The target is a Roadblock/LAMTOR2 domain-containing protein from a Chloroflexota bacterium.

Target sequence: MTTRQAELQRVLQSLSDEITRAEWVALVDQNGLMVSCVPPEPLIESDRVAAMAAAAAQTAERVLAELEGGALRFAAITGSRRQHLTVFLSRERLLAIGLPPEVEAQSIVPSLQRWVPELIQVLKRRYVNE

Starting minibinder: FEEFVKELDKEQEKLLKEAVKKGMSFDEALSSFAKIKAKAAKEFSKKFKSDDDYEEFIQVVSKKLTKFKELLEKLLNN

Here is the predicted structure of the unmutated complex.
């Protein structure tokens, strides 16, 4: 299997497998279009996951702009029942991760350091049928 | 796919006309636009997720959505 989607699924699944109790790991564009998601049908409808990831990133970017905080790198929104983590990959791509609230958000940083470079390479790679 | 884009254009035009006619704030227009985006994202994924050009279609649709948000901001955000 040589498609970009197959490679995205492989990398996202590997990242999800390393993160304790990840409920979803999704690659989303800046407007809330779902690029790829593992599992393909998460507990929260995937379209809603993608829309909320984009919205959260935009809000975080506005906060940082107002506070002279520079570019968004990482944001965590922790609720009583779930956490939503957003990793900024580029102007056009976000990584959204759903976790239980008791998982320490910073604990996933080593896994991000390992797998985000692979994800970026897949996003930049040209595929034969394209 | 071109029919999908055409329909998205129609929905965006309707929102723009309504926002101007009713004097909507930028925040009100963004709320309505969020619904258009959510509906479009769902239909887009359903129809084109298996298409070989899916990722190029994402870029086309996403550029349209970004341009429309910028237009709303320019016209409605004092």
């Amino acid at each position: 299997m040589t498609t970009r989607q197959a490679e995205l699924q492989r990398v996202l699944q590997s990242l999800s497998d390393e993160i304790t109790r990840a409920e979803w790991v999704a690659l989303v564009d800046q407007n809330g279009l779902m690029v790829s998601c593992v599992p393909p049908e998460p507990l929260i409808e995937s379209d809603r996951v993608a829309a909320m990831a984009a919205a959260a990133a935009q809000t975080a970017e506005r906060v940082l702009a107002e506070l002279e905080g520079g570019a968004l790198r990482f944001a965590a929104i922790t609720g009583s029942r779930r956490q939503h983590l957003t990793v900024f990959l580029s102007r056009e791509r976000l990584l959204a991760i759903g976790l239980p609230p008791e998982v320490e958000a910073q604990s996933i940083v080593p896994s991000l350091q390992r797998w985000v470079p692979e994800l970026i390479q897949v996003l930049k790679r040209r595929y034969v049928n394209e | 796919f071109e029919e999908f884009v055409k329909e998205l254009d129609k929905e965006q035009e309707k929102l723009l006309k309504e926002a101007v006619k009713k004097g909507m704030s930028f925040d009100e227009a963004l709320s309505s636009f969020a619904k258009i985006k959510a509906k479009a994202a769902k239909e887009f994924s359903k129809k084109f997720k298996s298409d070989d050009d899916y990722e190029e279609f994402i870029q086309v649709v996403s550029k349209k959505l970004t341009k429309f948000k910028e237009l709303l901001e320019k016209l409605l955000n004092n």

All structures and binding changes here are computed predictions, not lab measurements.

Is binding preserved with isoleucine in place of the binder's Ala41, serine in place of Tyr54 and isoleucine in place of Leu65? Ala41 grazes target Gly32, Leu33 and Asp47, Tyr54 hydrogen-bonds to the backbone of target Met34, and Leu65 rests on target Asn31.

Prediction: No, it's greatly reduced. The mutant has no reliable bound pose. Serine is probably too short to replace tyrosine's bond, though any of the substitutions could contribute.

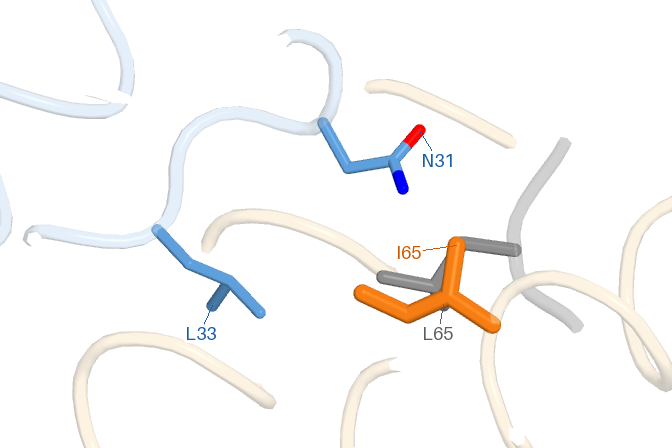
Isoleucine (orange) in place of Leu65 (gray), with target Asn31 and Leu33 (blue). In every panel, a dashed line is a polar contact in that particular model; the description keeps to bonds found in a majority of the models.

Is it worth putting asparagine in place of Lys42 and histidine in place of Ser62? Lys42 forms a salt bridge with target Glu45 and leans on Asp47, while Ser62 hydrogen-bonds to target Asp29 and Asn31.

Prediction: Probably not; binding is expected to fall sharply. No convincing complex forms. Asparagine lacks lysine's charge, and histidine may be too bulky for serine's spot.

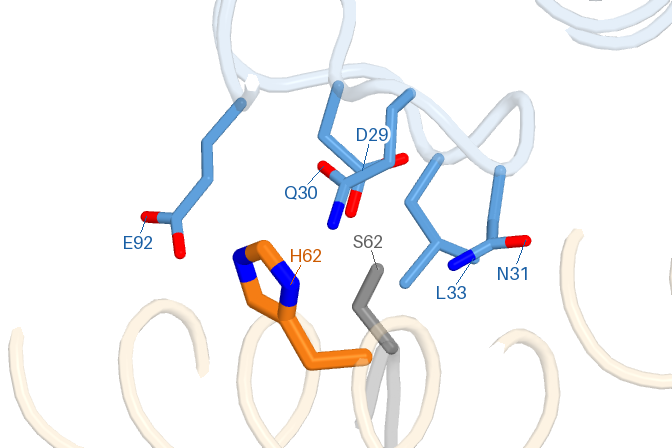
Histidine in place of Ser62, overlaid on the earlier pose near target Asp29 and Asn31.

Valine in place of Lys42, asparagine in place of Ser62 and leucine in place of Thr66 would impair predicted recognition: true? Lys42 pairs with target Glu45, and both Ser62 and Thr66 hydrogen-bond to target Asn31.

Prediction: True, recognition would be badly impaired. The binder cannot be placed with confidence. Valine and leucine side chains cannot make the original polar contacts, which may be part of the reason.

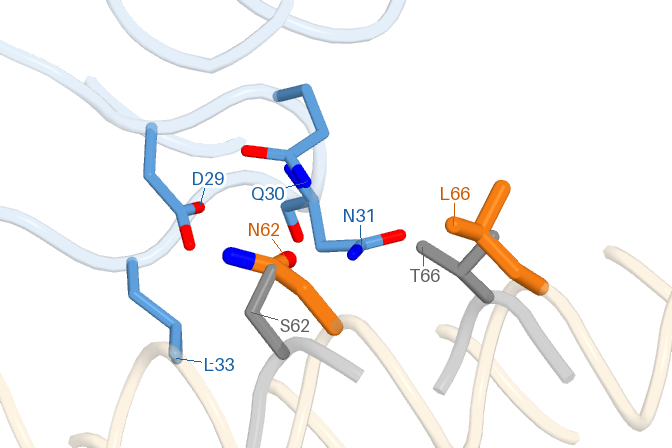
Asparagine in place of Ser62 and leucine in place of Thr66, overlaid on the earlier pose near target Asp29 and Asn31.

Might the binder be weaker with histidine in place of Tyr54, valine in place of Ile58 and asparagine in place of Leu65? Tyr54 bonds to target Met34, Ile58 lies against target Asp29 and Val35, and Leu65 meets target Asn31.

Prediction: Yes, much weaker. No dependable pose emerges, perhaps because smaller or more polar side chains strip packing surface from the binder's third helix.

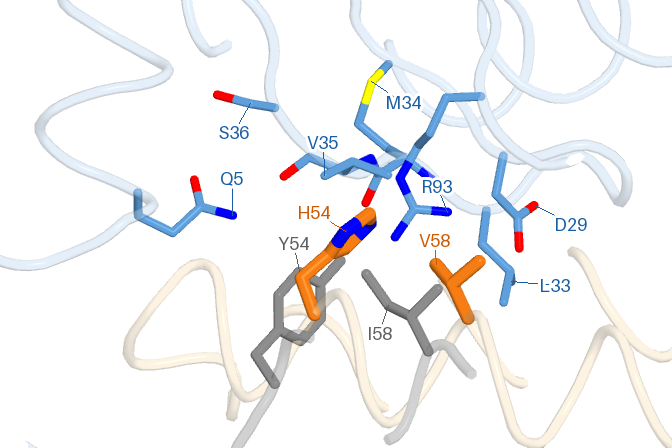
Valine in place of Ile58 and histidine in place of Tyr54, overlaid on the earlier pose near target Met34 and Val35.

Is the mutant with glycine in place of Ser50 a weaker or stronger partner? This binder loop residue has no lasting contact with the target.

Prediction: Stronger, it appears, and this mutant becomes the working design. Glycine makes no steady contact either, so contacts don't explain the gain. Its flexible backbone may suit the turn between helices.

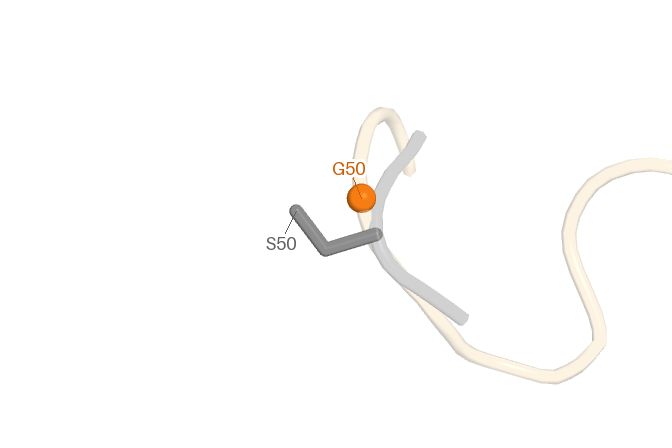
Glycine in place of Ser50, with no target residue close enough to show.

Is binding impaired by leucine in place of Ile58? In the working design, this isoleucine sits against target Leu33 and Val35.

Prediction: No, it's preserved. Leucine covers the same residues. Elsewhere, binder Lys49 gains a salt bridge to target Glu41, while binder Glu55 approaches the like-charged target Glu130. With no clear gain, Ile58 stays.

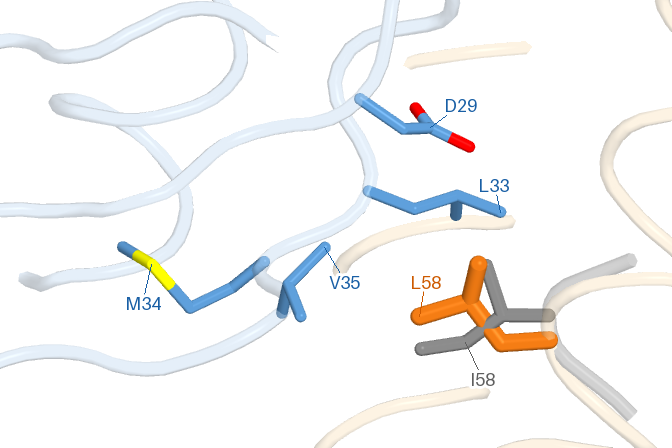
Leucine in place of Ile58, beside target Leu33 and Val35.

Is binding preserved with glutamine in place of Lys49, alanine in place of Glu55 and valine in place of Ile58? Lys49 brushes target Pro40, Glu55 salt-bridges to target Arg4 and hydrogen-bonds to Gln5, and Ile58 covers target Leu33 and Val35.

Prediction: No, it's severely reduced. The mutant finds no reliable pose. Shortening two neighbors on the contacting face of the helix plausibly leaves too little to grip with.

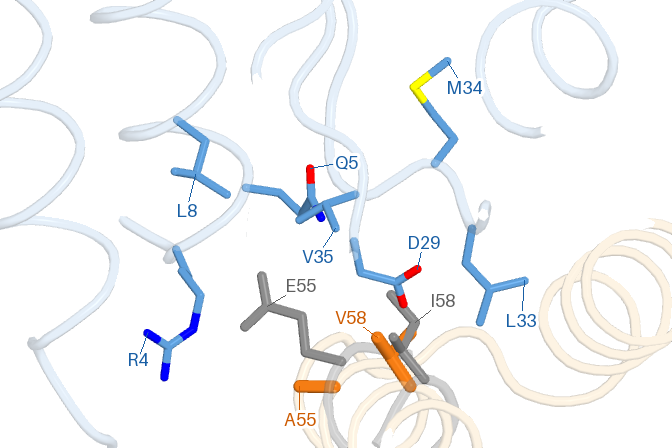
Valine in place of Ile58 and alanine in place of Glu55, with target Arg4, Gln5, Leu33 and Val35.

How about alanine in place of Phe44 and threonine in place of Ser62: worth it? Phe44 lightly touches target Leu33, and Ser62 bonds to target Asp29 and Asn31.

Prediction: Probably not; a steep drop in binding is expected. No trustworthy complex appears. Threonine's extra methyl may crowd the site, or losing the phenylalanine ring may loosen the binder's fold.

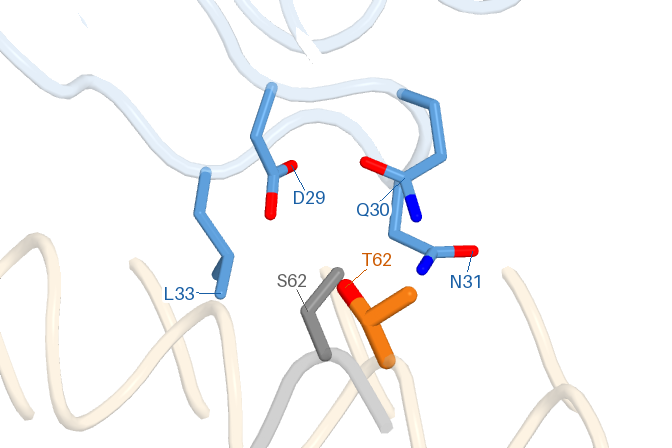
Threonine in place of Ser62, overlaid on the earlier pose near target Asp29 and Asn31.

Glutamate in place of Lys42 and lysine in place of Ile58 would impair predicted recognition: true? Lys42 lies against target Asp47, and Ile58 against target Leu33 and Val35.

Prediction: True, and heavily so. The binder has no well-defined placement. Both substitutions look unfavorable, putting an acid beside an acid and a charge on a hydrophobic patch.

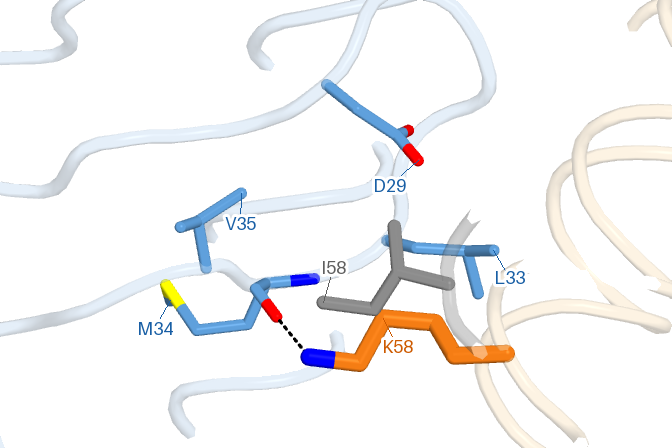
Lysine in place of Ile58, with target Asp29, Leu33 and Val35.

Might histidine in place of Tyr54, by itself, make a weaker binder? The tyrosine hydrogen-bonds to the backbone of target Met34.

Prediction: Yes, a weaker binder. Histidine settles against target Val35 without that bond, probably for lack of reach. Binder Glu55 also loses its bond to target Gln5.

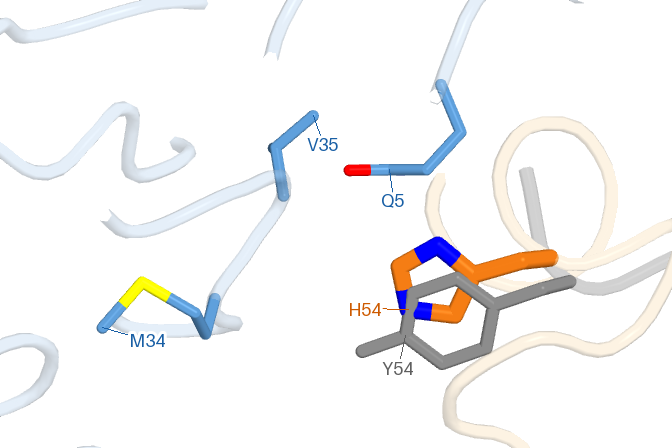
Histidine in place of Tyr54, with target Gln5, Met34 and Val35.

Does glutamine in place of Lys37 make a weaker or stronger partner? This lysine, on the binder's second helix, only skims target Asn31 and Gln58.

Prediction: Weaker, it appears. Yet glutamine nestles against target Asn31 and hydrogen-bonds to its side chain and backbone. The added contacts don't account for the loss.

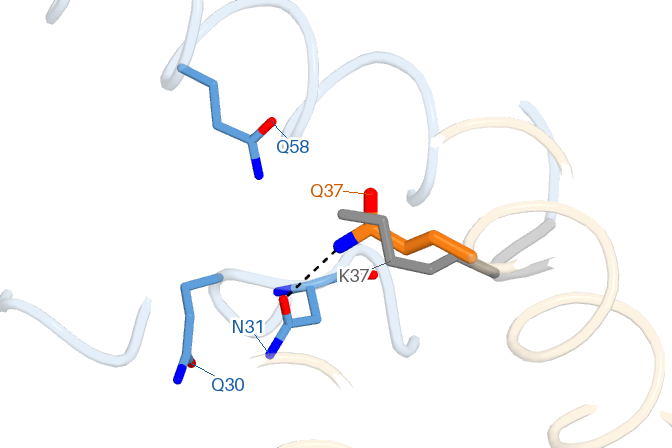
Glutamine in place of Lys37, near target Gln30, Asn31 and Gln58.

Is binding impaired by phenylalanine in place of Ala34, histidine in place of Ser45 and methionine in place of Leu65? The first two, on the second helix, have no steady target contact; Leu65 rests on target Asn31.

Prediction: Not at all; it's enhanced, and all three join the working design. Phe34 covers target Ala51, Met52 and Ala55, His45 meets target Met34, and Met65 stays on target Asn31. Binder Lys37 and Ala41 also engage target Asn31 and Leu33, respectively. Burying more hydrophobic surface probably helps, though no single substitution can take the credit.

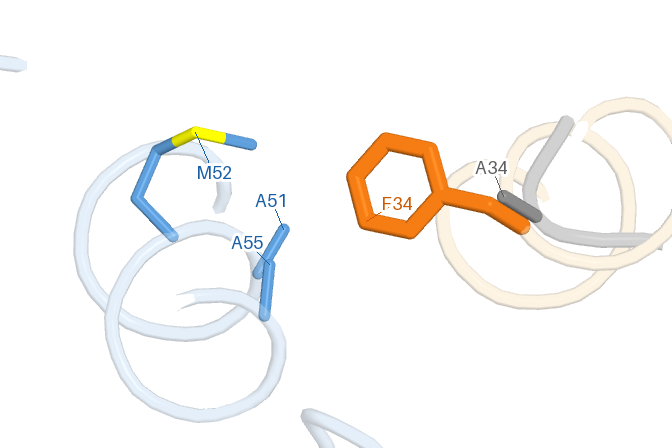
Phenylalanine in place of Ala34, with target Ala51, Met52 and Ala55.

Is binding preserved with phenylalanine in place of Glu55 and aspartate in place of Gln59? Glu55 salt-bridges to target Arg4 and bonds to Gln5, while binder Gln59 has no consistent target partner.

Prediction: Preserved and improved, so both are carried forward. Phe55 lies against target Arg4, Gln5, Leu8 and Val35, and Asp59 forms a salt bridge with target Arg93. The pair likely benefits from adding nonpolar packing while trading one salt bridge for another.

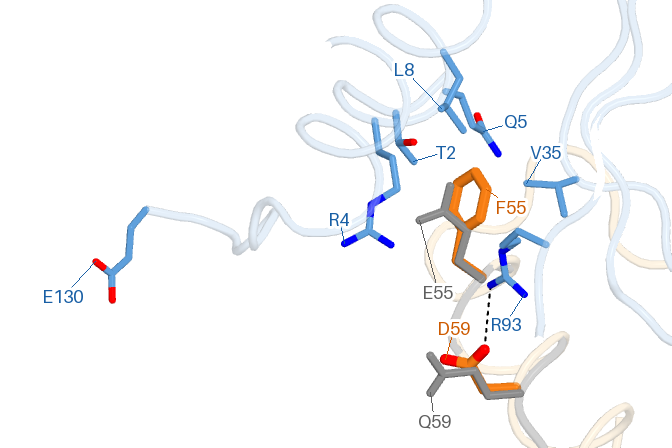
Phenylalanine in place of Glu55 and aspartate in place of Gln59, with target Arg4, Gln5, Leu8, Val35 and Arg93.

Is it worth putting alanine in place of Ser31 and leucine in place of Ile58? Binder Ser31 makes no stable target contact, and Ile58 touches target Asp29, Leu33 and Val35.

Prediction: Probably not; binding is expected to fall. Ala31 gains no contact and Leu58 keeps the same neighbors, but binder Lys42 loses a salt bridge to target Glu45, and binder His45 lets go of target Asp47. The second helix may have shifted.

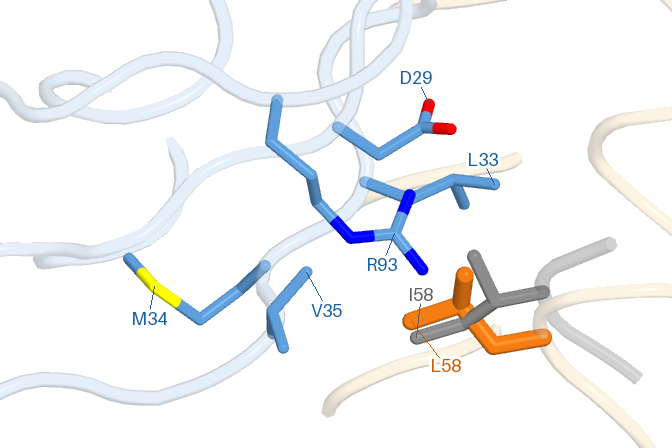
Leucine in place of Ile58, with target Asp29, Leu33 and Val35.

Tyrosine in place of Phe34, glycine in place of His45 and leucine in place of Met65 would impair predicted recognition: true? Phe34 covers target Ala51, Met52 and Ala55, His45 contacts target Met34 and Asp47, and Met65 meets target Asn31.

Prediction: True, by a wide margin. Tyr34 merely grazes target Gln58, Gly45 holds nothing, and Leu65 still meets target Asn31. The added hydroxyl may suit the nonpolar patch poorly, and glycine may destabilize the helix.

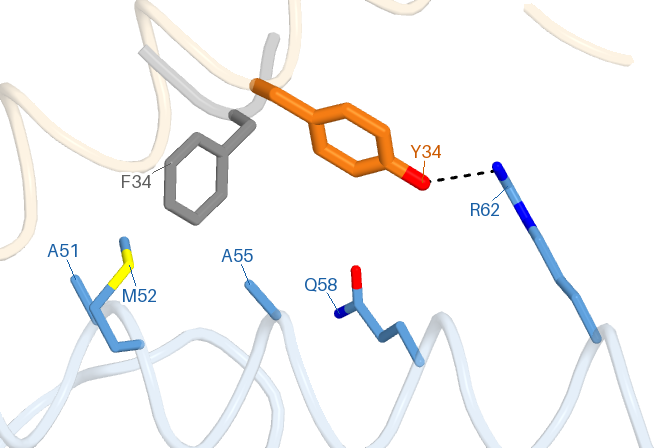
Tyrosine in place of Phe34, with target Ala51, Met52, Ala55 and Gln58.

Might histidine in place of Asp52 weaken the binder? This loop aspartate just brushes target Thr2.

Prediction: Yes, it's weaker. Histidine makes only a glancing contact with target Asn129, and binder His45 loses its packing against target Asp47. The effect may be indirect, through the loop's shape.

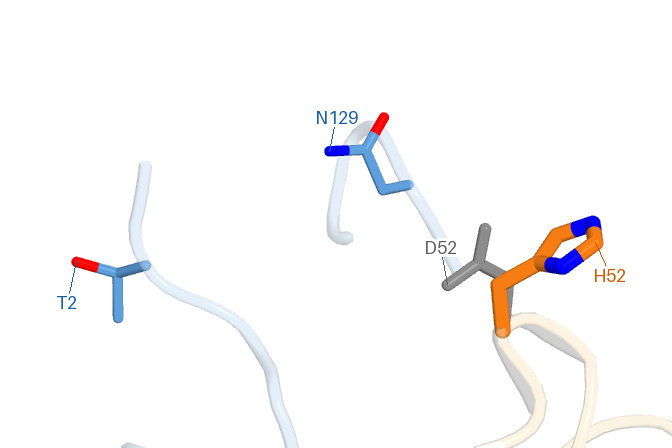
Histidine in place of Asp52, near target Thr2 and Asn129.

Is the mutant with glutamate in place of Gly50 and leucine in place of Ile58 a weaker or stronger partner? Gly50 skims target Gln5, and Ile58 sits on target Asp29, Leu33 and Val35.

Prediction: Apparently neither, so the working design stands. Glu50 hardly reaches target Met1, and leucine keeps isoleucine's contacts. Glycine seems not to be essential in this setting.

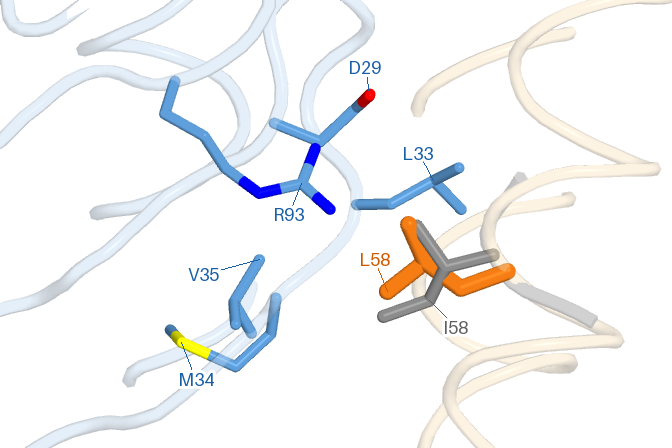
Leucine in place of Ile58, alongside target Asp29, Leu33 and Val35.

Is binding impaired by asparagine in place of Lys37, leucine in place of Ile58 and valine in place of Thr66? Lys37 and Thr66 both hydrogen-bond to target Asn31, while Ile58 contacts target Asp29, Leu33 and Val35.

Prediction: Yes, greatly impaired. No credible pose remains. Since leucine alone is tolerated in an earlier design, disrupted bonding around target Asn31 is the likelier cause.

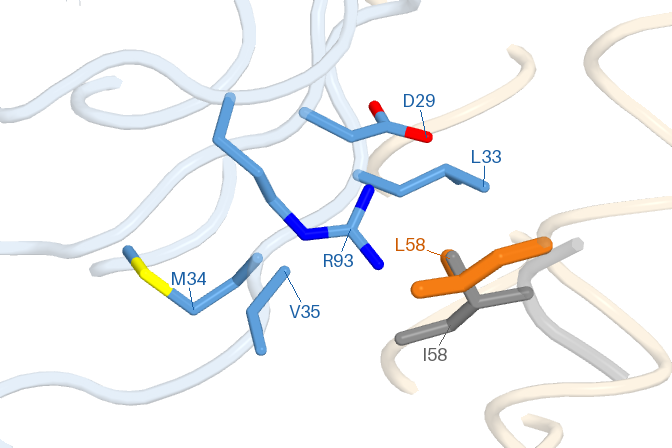
Leucine in place of Ile58, near target Asp29, Leu33 and Val35.

Is binding preserved with glutamine in place of Lys37 in the current working design? The lysine now lies against target Asn31 and hydrogen-bonds to it.

Prediction: No, it's sharply reduced. Glutamine only brushes target Asn31 and Gln58. The lost bond may deepen the drop, but glutamine also fares worse in the earlier design where it does bond, so lysine's charge or length may matter.

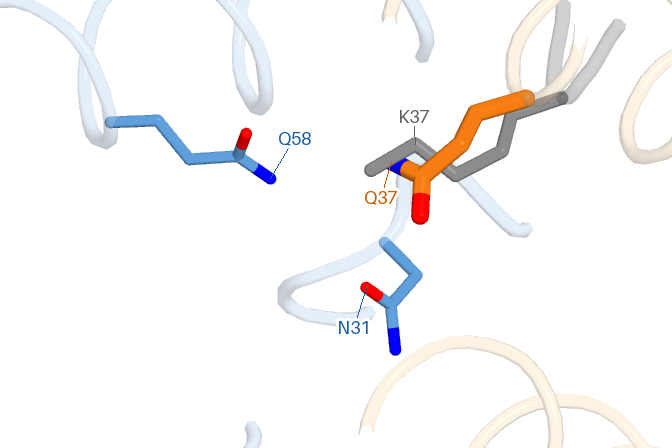
Glutamine in place of Lys37, with target Asn31 and Gln58.

The best design overall carries Phe34, His45, Gly50, Phe55, Asp59 and Met65. It is predicted to bind far better than the starting binder, with a confidently modelled interface.

Final sequence: FEEFVKELDKEQEKLLKEAVKKGMSFDEALSSFFKIKAKAAKEFHKKFKGDDDYFEFIDVVSKKMTKFKELLEKLLNN

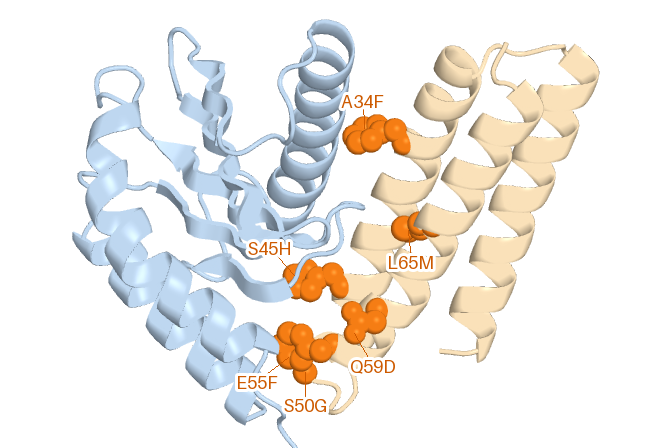
The final complex, with the target pale blue, the binder pale orange and the substituted side chains as orange spheres.

So what does this target want? The predictions favor a polar center surrounded by hydrophobic packing. At the center, target Asn31 hydrogen-bonds with binder Lys37, Ser62 and Thr66, and Ser62 also reaches target Asp29. Lysine at 37 and small hydroxyl side chains at 62 and 66 look worth keeping, although the latter two are only ever changed alongside other positions.

Around that center, the favored binder puts phenylalanine at 34 against target Ala51, Met52 and Ala55, and another at 55 against target Arg4, Gln5, Leu8 and Val35. Isoleucine at 58 covers target Leu33 and Val35, with leucine sometimes tolerated, and methionine at 65 rests on target Asn31. Polar contacts complete the interface: binder Tyr54 reaches the backbone of target Met34, while binder Lys42, His45 and Asp59 pair with target Glu45, Asp47 and Arg93, respectively. Several of these residues arrive together, so their individual value is uncertain.

The predictions argue directly against glutamine at binder position 37 and histidine at 52 or 54. Less directly, the combined mutants warn against shrinking or charging position 58, removing the positive charge at 42, adding a hydroxyl to the ring at 34 and enlarging the serine at 62.